Q: The target is a class A beta-lactamase catalytic domain-containing protein from Bacillaceae: MSVAVELPSHSFHINGDSTYSAASLIKIPILLEGFRQAQEGKISLSDRVTIPKEGRVGGAGVLVSLSDHLTLTVEDLLTLMIIVSDNTASNLLIERLGSIAIQDLCDTLQLKQTMLRRKLMDFEAVEQGLNNYTSALDIISCLKVLDIGTEYSPTSRKKMLHILHQQQFDTKLPSRMDRGSVYIANKTGELPGVEHDSAIIKFREKTAYIAVLIDELGQNEPGKDTIAQIGKLMSDFLIKDNS

The starting nanobody, numbered sequentially along its chain, is: EVQLVESGGGLVQAGGSLRLFCAASGFPFRFFTIAWLRQAPGKRREWVADITIRGRTNYADSVKDRFTISRDNAKNTVSLQMNSLKPEDTAIYFCARARYPERRANLRDESDYSYWGQGTQVTVSS

Co-folded model of the target and the binder:
């Protein structure tokens, strides 16, 4: 298990530099690259993308089940990739942004354990030894850049935070929080034996960042429960912290 | 190309010891659970031991406290120290890689593994 926490007054981690299979946490760097190219003028968030029927993948999201003639904006794809972890949207974004450009962003941000080496749901690639990786500390760095990083304009940061806030998967870090009191923006990851969640948590002027990465689970449910308990401890601490 | 090559098998008397080695190549070794499985004459391949990417070890009840699995990520090798050998330990021993790097801790079925070595024979005489 790996935990990384950044509080206003304190930071700590347990195995925070250890490498994990990223699962859907790799979508955070993809989101960051999408907004980087948009503000550099290489793409437009309003660009329209026809969603081909061929190459759609399941596992998470909704595009695999939608009609043949669907057209969405780049911003719509970025939103679906985050809020319902849509793997078809994610793979279209990897193609459009370029896997090299996404990895260059990771290198620029000094994400030492973060690697994009395959598309989502590509189990043949995984069996050949290609996989996506990250660490808890790398995810914290991504979340801090997303929220307050000067690499992005205030408008881009506000949009990215809003996308994470619209997250539909709330059964891990958010599930035991007093969500009437705290603002939460999170991204999950899940595979057999793997449970991840990562969040930006805000209470008044205070902000906390958290990443919890768990692998080697016999069953996934105990991992989800552990993450939910950590989420409650974090929100309670942030509410009570007077420093 | 993914390769797993076993060595160190042989004939030993009951109560003796052997050390098996597995040399791996063609994949990012440090990201995969590696296991030893064995196949006795006329039987199905059975899981014996594994070592996870985090160094956690698991053993079948029949070999627990007698066998020790270890890995060296710098050399891309796994070893199996087998002590207090019994005639029931007679089998072909296979080194195998887990199918996926995020594999669960209960990887006890042959179907949980892909890419196999050719095996090394261990024969324990009474």

A: All structures and binding outcomes here are computed predictions, not measurements.

Q: True or false: F31→L + I53→T + E102→Y changes binding very little.

A: False; predicted binding deteriorates, so the parent sequence stays. In it, binder F31 rests against target T19 and Y133, I53 grazes target D215 and E216, and E102 meets target L191. The variant cannot be placed reliably, leaving the cause unclear.

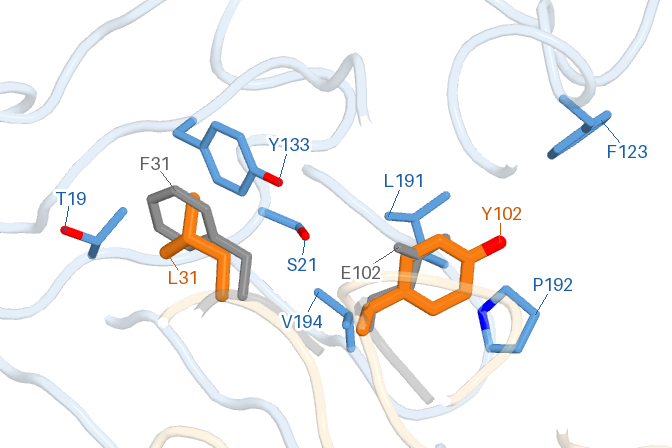
E102→Y and F31→L near target L191, T19 and Y133, with old side chains gray, new ones orange and target residues blue. Throughout, dashed lines are the polar contacts of just the one model drawn; the text follows the consensus of the predictions, so the two can differ.

Q: Would R54→I + Y100→W be a step backward?

A: Yes, modelled binding worsens sharply, with no dependable pose. The parent's R54, in CDR2, forms a salt bridge with target D215 and a hydrogen bond to the T19 backbone. Isoleucine's side chain can do neither, though enlarging binder Y100 against target F123, V126 and E127 could also hurt.

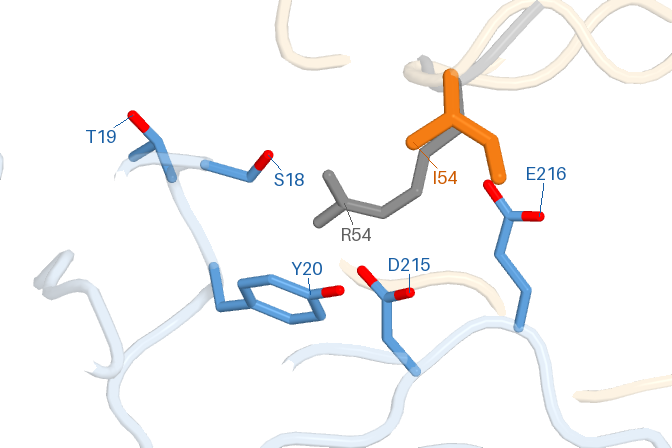
R54→I overlaid on the parent's pose, near target T19 and D215.

Q: Does I53→L + R54→Y + R56→I disrupt association with the target?

A: Yes, predicted association is severely disrupted, and no clear pose emerges. Binder R54 and R56 pair with target D215 and E216 respectively, so removing their charges probably leaves this acidic patch poorly matched.

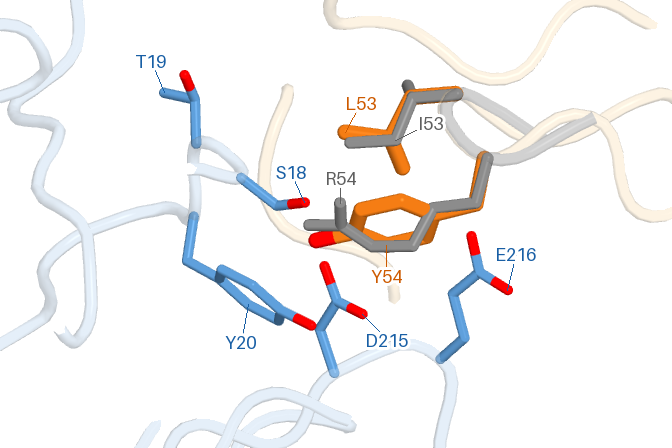
R54→Y and I53→L overlaid on the parent's pose, near target D215 and E216.

Q: How does I53→T + Y115→A change binding?

A: It greatly erodes expected binding. Binder Y115 hydrogen-bonds to target Q128, and alanine removes its whole ring. That lost bulk may matter, but the pose is uncertain and I53→T could contribute.

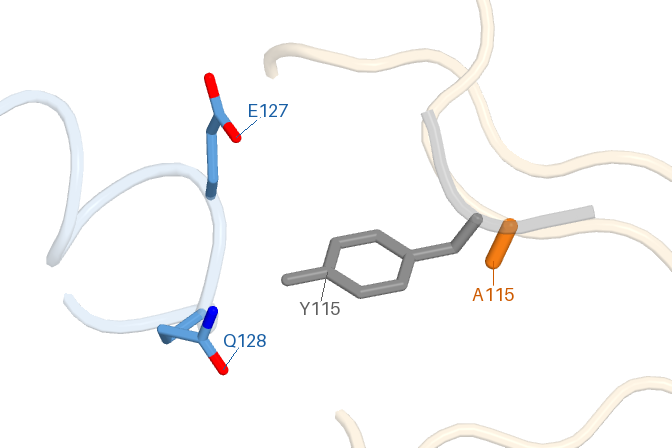
Y115→A beside target E127 and Q128.

Q: True or false: E102→W + R103→S + R104→Y makes little difference.

A: False; predicted binding improves, and this becomes the parent sequence. Where binder E102 met only target L191, tryptophan also reaches S21, V126 and V194 and hydrogen-bonds to the P192 backbone. A large ring plausibly suits this mostly nonpolar surface.

Binder S103 hydrogen-bonds with target E216, which arginine only brushed. Binder Y104 keeps contact with target P192 and G193 and adds a hydrogen bond to the G218 backbone. No single replacement can take the credit.

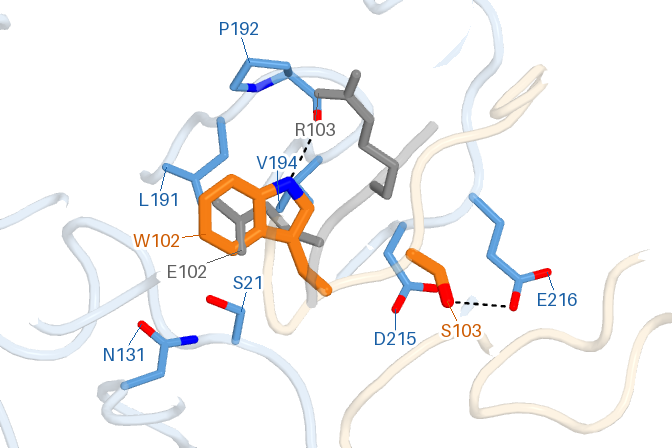
E102→W and R103→S among target L191, P192, V194 and E216.

Q: Would F31→Y + R54→H set the binder back?

A: Yes, computed binding is far worse, with no reliable placement. Histidine is shorter than arginine and mostly neutral, so it probably cannot sustain the salt bridge to target D215. The hydroxyl added near target T19, M115 and Y133 may also interfere.

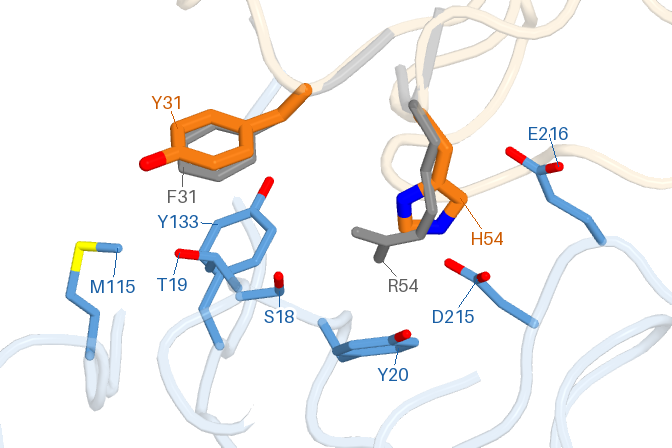
R54→H and F31→Y overlaid on the parent's pose, near target T19, Y133 and D215.

Q: Does R54→L + S103→R disrupt association?

A: Yes, severely in the prediction, which yields no trustworthy pose. Leucine offers target D215 no charge, and restoring arginine at binder position 103 may forfeit serine's hydrogen bonds with target E216.

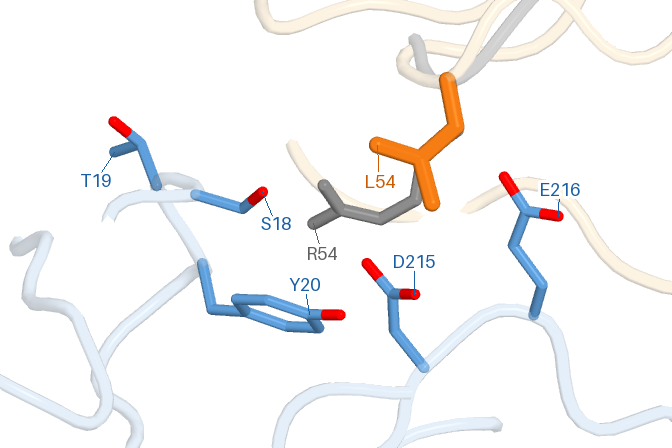
R54→L overlaid on the parent's pose, near target Y20, D215 and E216.

Q: Briefly, what does F29→V + T33→R do to binding?

A: It boosts predicted binding, and both replacements are kept. Neither CDR1 position steadily touches the target, before or after. Elsewhere, binder V2, W102 and Y115 gain packing against target Q128, P192 and E127 respectively, while other contacts disappear, including binder S103's backbone hydrogen bond to target E216. These shifts do not clearly explain the gain.

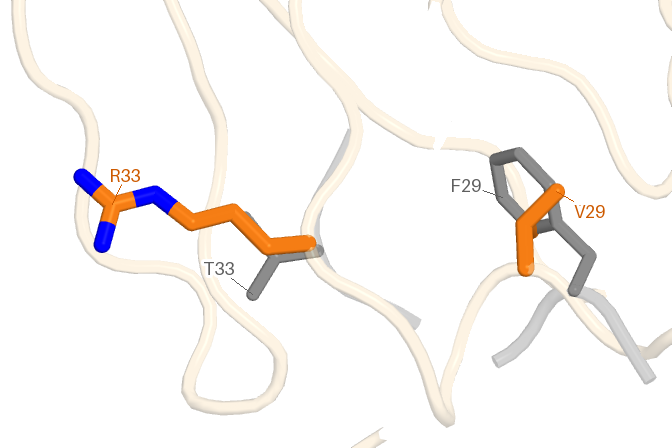
F29→V and T33→R, with no target residue close enough to draw.

Q: True or false: R56→K + Y100→S hardly alters binding.

A: False; modelled binding deteriorates greatly. Lysine keeps the charge but loses the salt bridge to target E216, suggesting that arginine's reach and shape matter. Serine also gives up the ring's packing against target F123, V126 and E127, so the effects cannot be separated here.

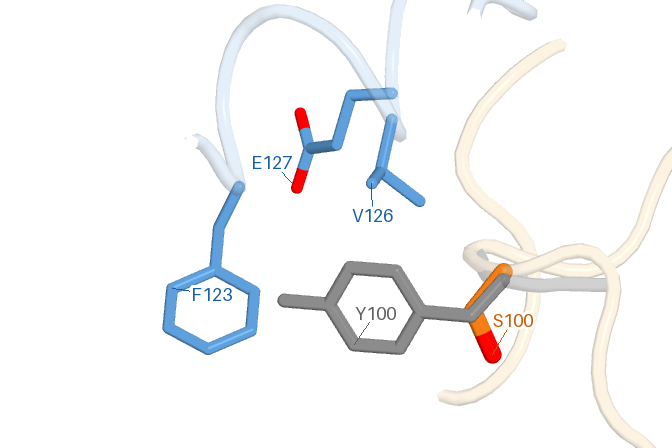
Y100→S facing target F123, V126 and E127.

Q: Would P28→D + Y115→F be a step backward?

A: No, a predicted step forward, giving a new parent sequence. Binder position 28 has no steady contact either way. Binder F115 still lies against target E127 but loses tyrosine's hydrogen bonds to target Q128 and the E127 backbone. The hydroxyl seems dispensable, though the contacts leave the improvement unexplained.

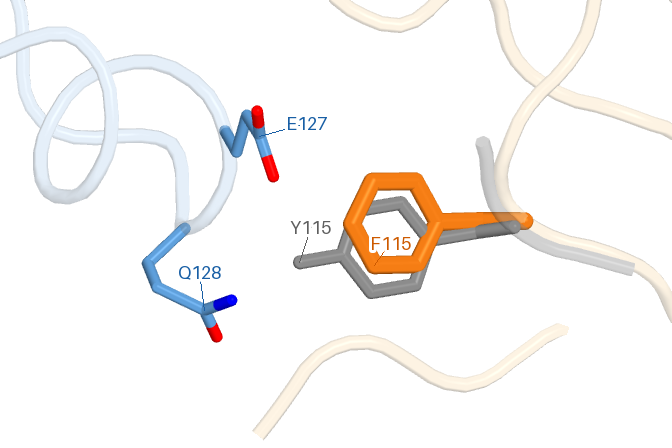
Y115→F beside target E127 and Q128.

Q: Does R56→Y + R97→Y disrupt association?

A: Yes, computed association suffers badly, and the pose is unresolved. Binder R56 pairs with target E216, while R97 hydrogen-bonds to the target's E127 backbone. Neutral, stiffer tyrosines probably fill these roles poorly.

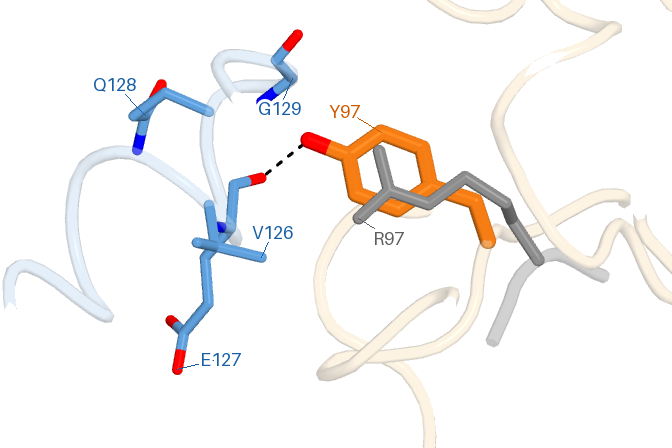
R97→Y near target V126, E127 and Q128.

Q: How does F31→Y + S103→G + Y104→R affect binding?

A: It strongly erodes predicted binding. Binder Y31 retains contact with target T19 and Y133, and position 103 remains marginal. Binder R104, however, merely skims target G218, whereas tyrosine covered P192, G193 and Q219. This loss may contribute, as may that of binder I53's backbone hydrogen bond to target E216.

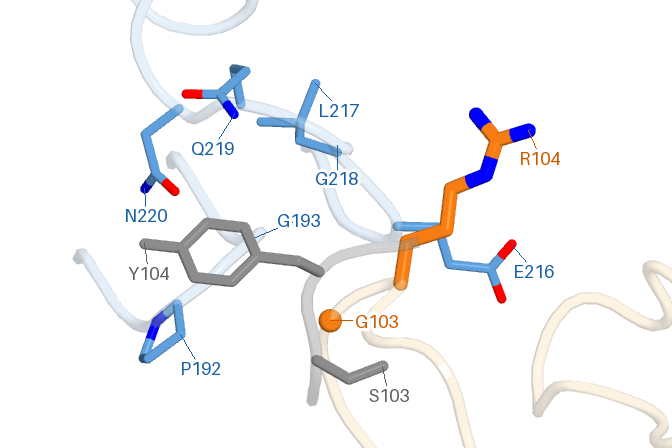
Y104→R and S103→G near target P192, G193, G218 and Q219.

Q: True or false: F31→I + Y100→A changes binding very little.

A: True, as modelled, and the parent sequence stays. Binder I31 only grazes target G129 and Y133, and A100 only brushes target V126. Binder W102 gains contact with target R118 and N131, perhaps compensating. This tolerance hints that R56→K was the costlier partner of Y100→S.

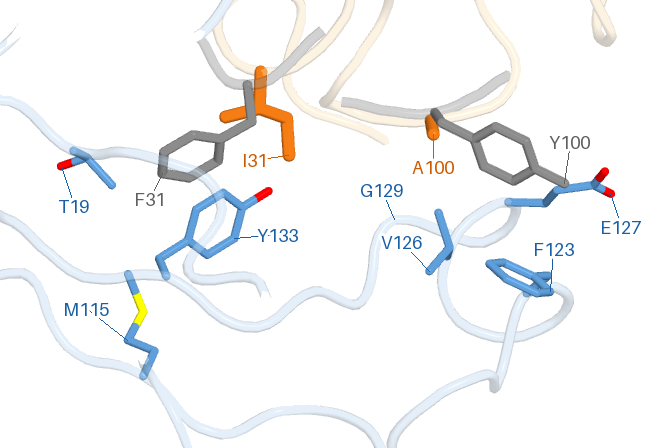
F31→I and Y100→A near target T19, Y133, F123 and V126.

Q: Would F31→S + Y104→F be a step backward?

A: Yes, expected binding worsens. Binder S31 loses target T19 and scarcely reaches Y133, while binder F104 leans on target E216 instead of P192, G193 and Q219. Either loss of packing could be responsible.

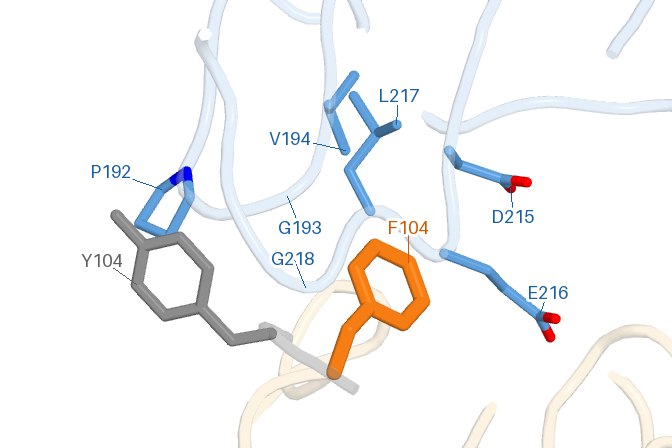
Y104→F near target P192, G193 and E216.

Q: Which design comes out best?

A: The one carrying P28→D + F29→V + T33→R + E102→W + R103→S + R104→Y + Y115→F. It has a confidently modelled interface and is predicted to bind far better than the start: EVQLVESGGGLVQAGGSLRLFCAASGFDVRFFRIAWLRQAPGKRREWVADITIRGRTNYADSVKDRFTISRDNAKNTVSLQMNSLKPEDTAIYFCARARYPWSYANLRDESDYSFWGQGTQVTVSS

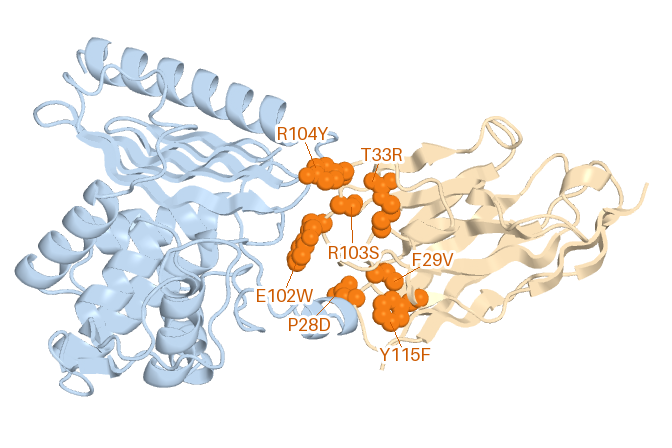
The final complex, with the target pale blue, the binder pale orange and side chains differing from the start as orange spheres.

Q: What does this target want from a binder?

A: The predictions favor arginines at binder positions 54 and 56, facing target D215 and E216. In CDR3, they favor tryptophan at 102 against target F123, V126, L191 and P192, serine at 103, and tyrosine at 104 over target P192 and G193. Binder R97, R99 and a ring at 115 hold target E127.

Binder F31 and Y100 add packing, though isoleucine and alanine together are tolerated there. Avoid replacing R54, R56 or Y104, or stripping the ring from 115: every such variant is predicted to bind worse, although each also carries other replacements.